# Shaping a minibinder for a Pseudomonas DRBM domain-containing protein

The target is a DRBM domain-containing protein from Pseudomonas, possibly represented here by a single domain.

Target sequence: MRHSSTTTAAYLQKILSYDRLKKRAVAKAATKDEIETLEREGYSLGWQDGLMMRECAPPFSVHSVQGRKYLAGYKAGKLHREFLNARGMRHVSRSVEKTSSGWHWIVLVEGQLAASGCEKTRKQAEGVAESTAIDKAFSPLI

The binding site is largely helical, with a short strand and loop, and mixes exposed hydrophobic side chains with charged ones. The binder has 67 residues in three helices, with a loop between the second and third that reaches the target.

Starting binder: MSKKKEKEYIEDTAKTVKKMLDKADEEKKEDIADALGGSIEYPDEGISKKIAKKIIKKIIELMEEDA

A model of the two together, with the target as the first chain:
Amino acid sequence: MRHSSTTTAAYLQKILSYDRLKKRAVAKAATKDEIETLEREGYSLGWQDGLMMRECAPPFSVHSVQGRKYLAGYKAGKLHREFLNARGMRHVSRSVEKTSSGWHWIVLVEGQLAASGCEKTRKQAEGVAESTAIDKAFSPLI
Amino acid sequence: MSKKKEKEYIEDTAKTVKKMLDKADEEKKEDIADALGGSIEYPDEGISKKIAKKIIKKIIELMEEDA
């Protein structure tokens, strides 16, 4: 059956369905961890460059896995900046790490520390950090 | 933080992205859809894959209401 993707809604439905099928396929087959790592590396670097409105300058061959993913990430990062500007929002990020006293979490706003805390479990720390990140995302764009 | 604030974030984000889609030419619509797909495959450190999926589902709802 031929895909007739003339509407964006149909394409988005396919993306959601594909994620479920991809999880099933990964469980069946040996994965190529090196390829997935290269894909994440490329996409992440491109996304950061696009978000920060830097020049598109892939540090990889455009014909490589990393280079293609860099270009995809760059477009997505620029669109994310456009979204943030349309909402009057700042970019927020979070991380959680294990420490000797528990699970330490942080939230960054445009790369600067905005909040932190420590929780007894990883799940608690991730939940608190995500809730905090959402609260900070409502802050006005600087 | 409450599920009420999470729901508000999802709805507000979806509405903003829907507005971007409505203004976009076909090439930009594809780029936006690809970026939404990227948010599932390579989640932003700021929001979870779970929330990203809910945002996409809400966008689809808004598009179907226009139809």

All structures and effects on binding described here come from computational prediction, not laboratory measurement. Each round edits the current lead, meaning the best binder so far.

## The helix faces and their charged edges

Round 1 makes the edits E8K and E41K. Binder E8, in helix 1, has no steady contact, while E41, in helix 2, forms a salt bridge with target K22 but lies near the like-charged target E39. Think of the pair as a predicted upgrade to binding. K41 now pairs with target E39, despite nearby target K69, and K8 grazes target F138. Turning repulsion into attraction may help, though neither edit is tested alone. Both carry forward.

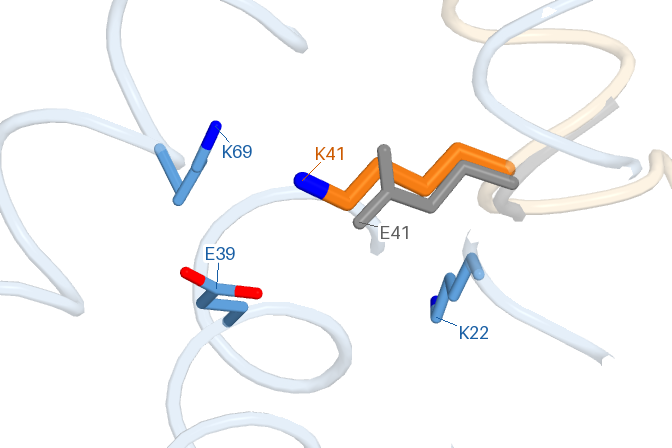
E41K with target K22, E39 and K69, showing the old side chain in gray, the new in orange and target residues in blue. Each close-up shows one of several predicted models, with close polar atoms joined by dashes; the description keeps to bonds found in a majority of the models.

Round 2 places E6I and M20F in helix 1. E6 has no steady partner, and M20 rests against target E82 and F83. Consider this combination, which is predicted to improve binding. I6 meets target I134, while F20 keeps methionine's partners and adds target A86. Together they probably bury more nonpolar surface, and both join the current lead.

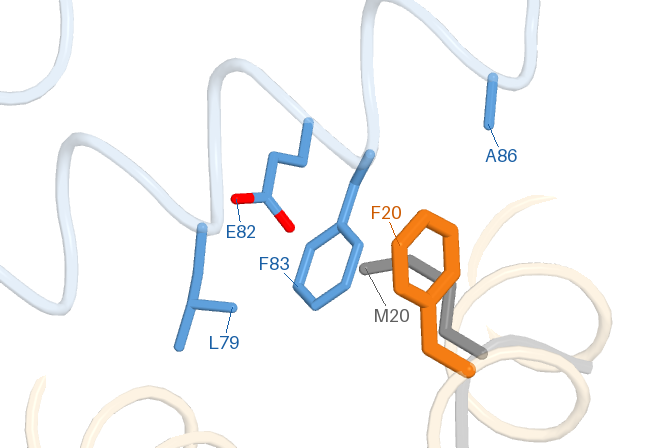
M20F with target L79, E82, F83 and A86.

Round 3 combines S2N, D31N and I51V. S2 grazes target S131, D31 in helix 2 pairs with target K75, and I51 in helix 3 leans on target E130. The predicted hold is neither tighter nor looser. N2 gains a hydrogen bond to target S131, but N31 loses the salt bridge and V51 scarcely reaches its partner. Gains and losses may cancel, and the current lead stays.

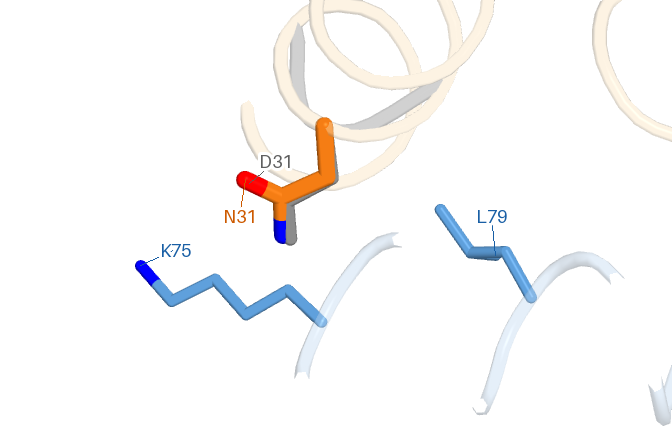
D31N with target K75 and L79, the old binder overlaid on the new pose.

Round 4 tries T16Y and D44L. T16 in helix 1 contacts target F83 and R87, and loop residue D44 lies against target W47. In the prediction, this set underperforms the current lead and is dropped. Y16 retains only target R87, while L44 spreads across target Y43, S44 and W47. Broader hydrophobic contact evidently guarantees no gain, although either edit could be responsible.

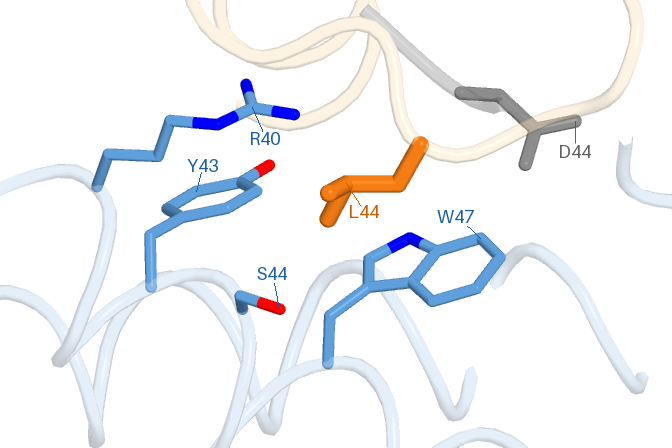
D44L with target R40, Y43, S44 and W47, the old binder overlaid on the new pose.

Round 5 introduces Y9R, T13I and K28R. In helix 1, Y9 covers target M89, I134 and F138, and T13 hydrogen-bonds to target R87; in helix 2, K28 pairs with target E82. Think of these edits as a large downgrade to predicted binding. R28 preserves its salt bridge, but R9 loses target M89, and I13 trades its hydrogen bond for contact with target F138. The helix 1 edits are the likelier cause. None is kept.

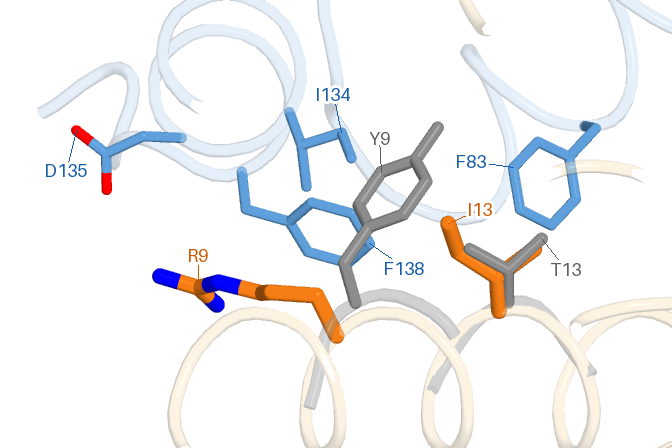
Y9R and T13I with target F83, I134, D135 and F138, the old binder overlaid on the new pose.

Round 6 makes I10V, V17K and I51T. I10 has no steady contact, V17 touches target F83, and I51 touches target E130. Consider this trio, which greatly improves computed binding and carries forward. V10 remains off the interface, K17 still lies against target F83, and T51 hydrogen-bonds to target E130. A hydroxyl suits that carboxylate in a way round 3's similarly sized valine cannot, but the credit cannot be assigned to one edit. Elsewhere, binder K5 and D44 gain hydrogen bonds to target S131 and W47, respectively.

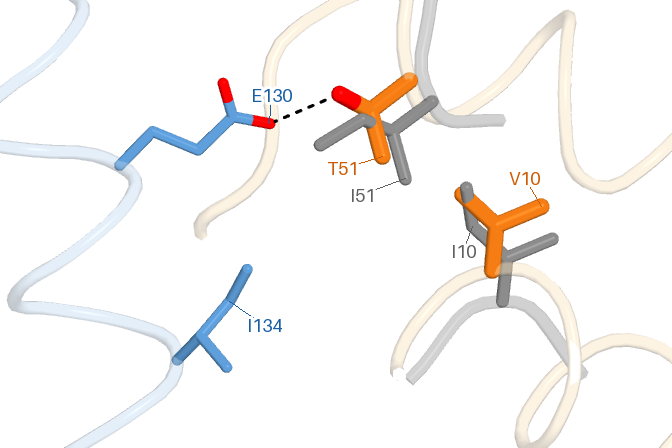
I51T and I10V with target E130 and I134.

## The loop and its flanking helices

Round 7 pairs F20Y with E45I. F20 contacts target E82, F83 and A86, and loop residue E45 lies against target W47 and H80. The modelled hold becomes much looser, so neither is kept. Y20 loses target E82, and I45 shifts to the target strand at S93 and R94. Binder D44 loses hydrogen bonds to target W47 and H91, suggesting a costly rearrangement of the loop.

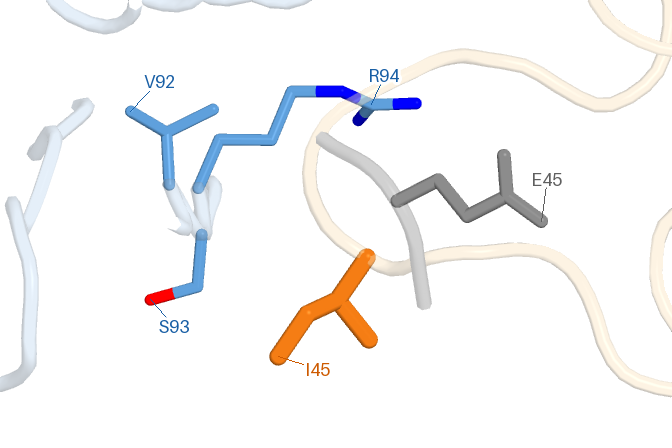
E45I with target V92, S93 and R94, the old binder overlaid on the new pose.

Round 8 tries Y9W, K28Y and D44L. Y9 sits on target M89, I134 and F138, K28 pairs with target E82, and D44 hydrogen-bonds to target W47, Q48 and H91. This set is predicted to fall far short of the current lead and is discarded. The variant cannot be placed reliably on the target, so no new contacts explain the result. Added bulk and lost polar partners are both plausible causes.

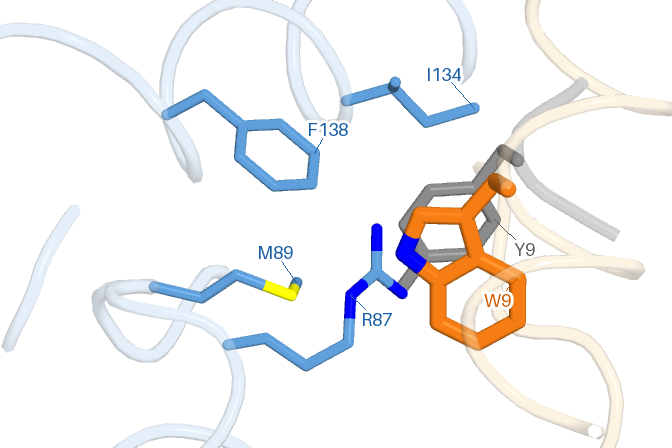
Y9W with target R87, M89, I134 and F138, the variant overlaid on the earlier design's pose.

Round 9 makes I6V and K28R. I6 now rests on target E130, and K28 pairs with target E82. Think of these as neutral edits for predicted binding. The shorter V6 only brushes target E130 and I134, while R28 maintains the salt bridge, suggesting that either positive side chain serves there. The current lead is unchanged.

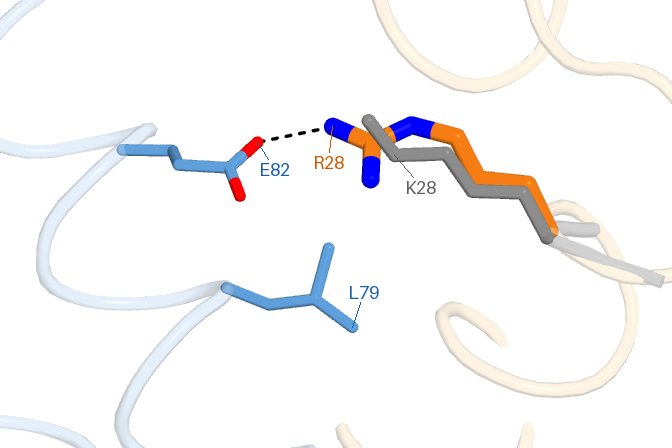
K28R with target L79 and E82.

Round 10 exchanges acids through D31E and E45D. D31 pairs with target K75, and E45 contacts target W47 and H80. Consider this exchange, which is expected to worsen binding and is set aside. E31 loses the salt bridge, and D45 only skims target H80, H91 and V92. Since charge is conserved, side-chain length probably matters at one or both positions.

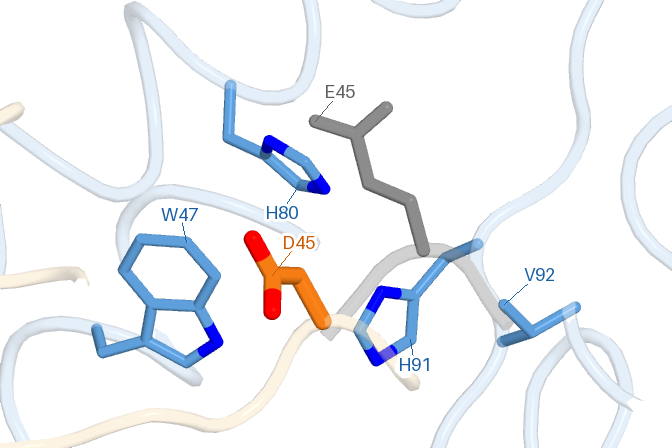
E45D with target W47, H80, H91 and V92.

Round 11 combines K17V, Y42D and S48I. K17 touches target F83; in the loop, Y42 lies across target E39, R40 and Y43, and S48 hydrogen-bonds to target E130. The predicted grip is far looser. V17 keeps its contact, but D42 merely grazes target R40, and I48 loses serine's side-chain hydrogen bond. Binder D44 also leaves target W47. Poorer loop anchoring is a likely explanation, and the edits are dropped.

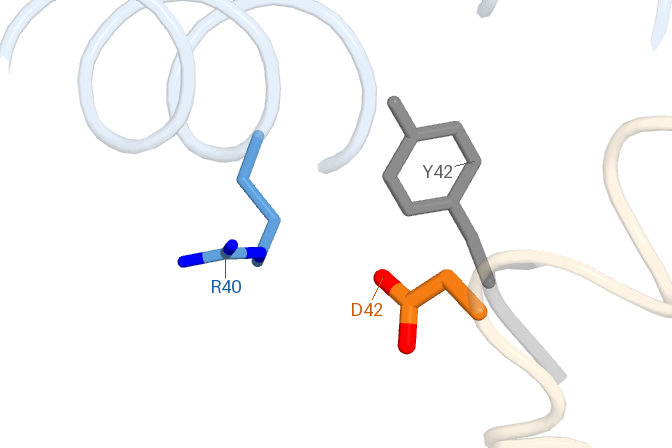
Y42D with target R40, the old binder overlaid on the new pose.

## The start of helix 1 and the loop contacts

Round 12 introduces K5L and E45H. K5 forms a hydrogen bond with target S131 and a salt bridge with target D135, while E45 contacts target W47 and H80. The pair underperforms the current lead in the model and is not kept. L5 touches target I134 and D135 but can make neither polar interaction, and H45 only brushes target V92. The loop also sheds hydrogen bonds, so either site could account for the decline.

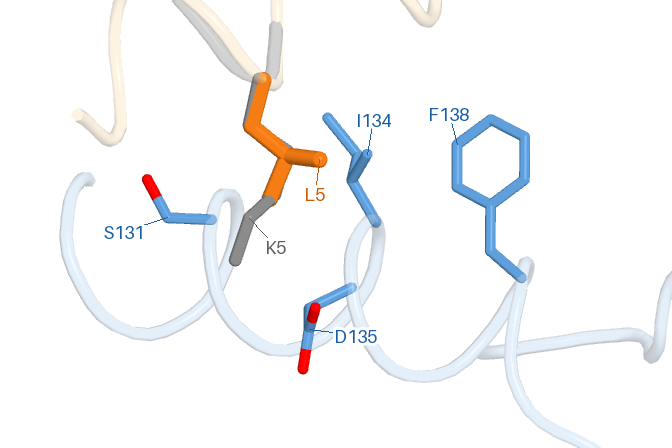
K5L with target S131, I134, D135 and F138, the old binder overlaid on the new pose.

Round 13 makes K5V, I6F and K17M. K5 engages target S131, I134 and D135, I6 touches target E130, and K17 touches target F83. Think of this set as a major predicted downgrade. F6 meets target I134 and M17 retains target F83, but V5 has no steady contact. As in round 12, losing the polar interactions of K5 may contribute. The current lead stands.

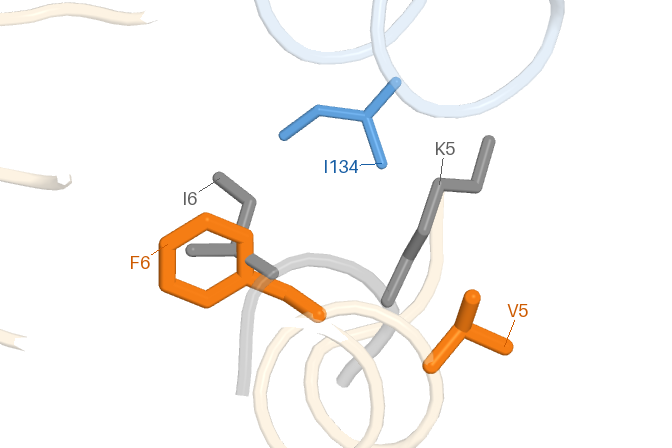
K5V and I6F with target I134, the old binder overlaid on the new pose.

Round 14 tries I32V and I47L. I32 in helix 2 contacts target L79, while loop residue I47 touches target I134 and makes a backbone hydrogen bond to target R94. Consider these edits, which weaken modelled binding and are left behind. Both new residues keep those contacts. Apart from a lost backbone hydrogen bond between binder D44 and target H91, the contacts offer little explanation.

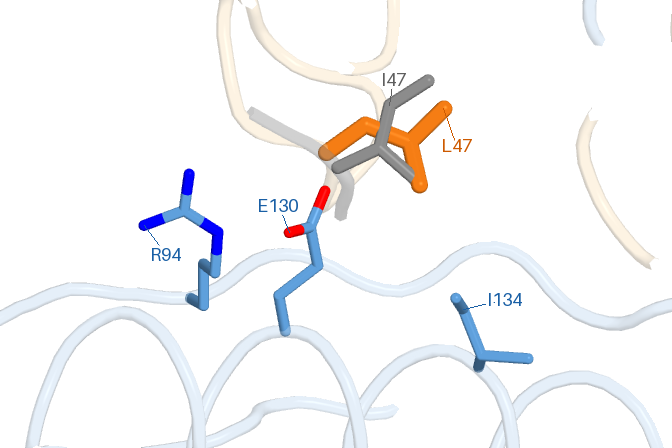
I47L with target R94, E130 and I134.

Round 15 pairs S2A with Y42L. S2 grazes target S131, and Y42 spans target E39, R40 and Y43. The computed hold is much looser, and neither edit is kept. No dependable pose emerges, leaving the new contacts unknown. Because S2 touches so little and round 11 also removes Y42, loss of the tyrosine is the stronger suspect.

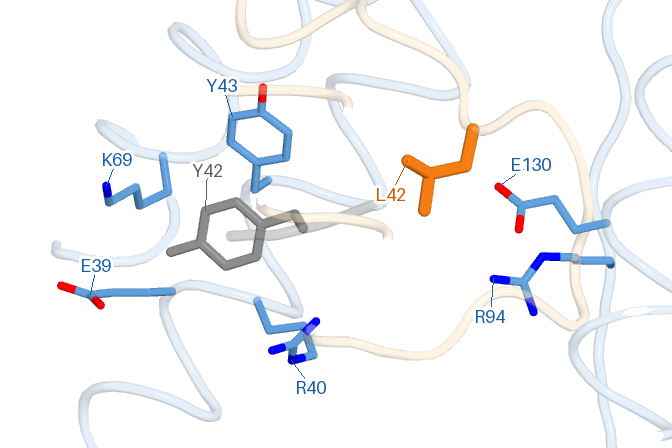
Y42L with target E39, R40, Y43, K69, R94 and E130, the variant overlaid on the earlier design's pose.

Round 16 makes I6E and D44N. I6 rests on target E130, and D44 hydrogen-bonds to target W47, Q48 and H91. The pair is predicted to trail the current lead by a wide margin and is discarded. E6 puts negative charge beside target E130, while N44 still touches target W47 but loses the hydrogen bonds. Repulsion and a less secure loop may both contribute.

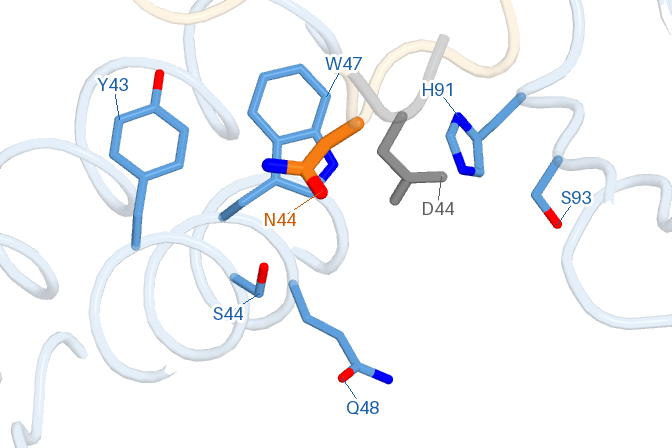
D44N with target Y43, S44, W47, Q48, H91 and S93.

## The whole interface

The best design overall comes from round 6 and carries E6I, E8K, I10V, V17K, M20F, E41K and I51T. It has a confidently modelled interface and is predicted to bind far better than the starting binder.

Final binder: MSKKKIKKYVEDTAKTKKKFLDKADEEKKEDIADALGGSIKYPDEGISKKTAKKIIKKIIELMEEDA

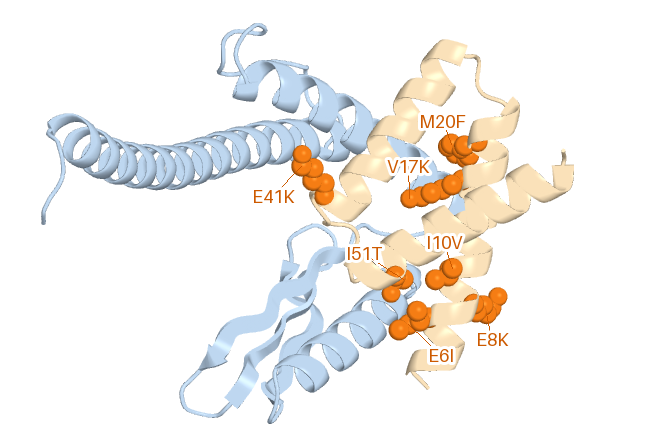
The final complex, with the target pale blue, the binder pale orange and side chains that differ from the start as orange spheres.

Along the binder's helices, the predictions favor aromatic and aliphatic side chains over the target's hydrophobic patches: Y9 on target M89, I134 and F138, F20 on target F83 and A86, and I32 on target L79. Around these they favor complementary charges, with binder K5, K28, D31 and K41 facing target D135, E82, K75 and E39, respectively. Arginine also appears acceptable at binder position 28.

In the binder's loop, they favor aromatic Y42, hydrogen-bonding D44, the reach of E45, and G46 and I47 along the target strand. Near target E130, they favor the small hydroxyl side chains of binder S48 and T51, with uncharged I6 alongside.

The predictions argue against an acid at binder position 6, hydrophobic replacements for binder K5 or D44, and removal of binder Y9 or Y42. Even conservative loop edits deserve caution, since the backbone hydrogen bond from binder D44 to target H91 repeatedly disappears in variants predicted to bind less well. Because every round combines edits, each of these single-position preferences remains an inference.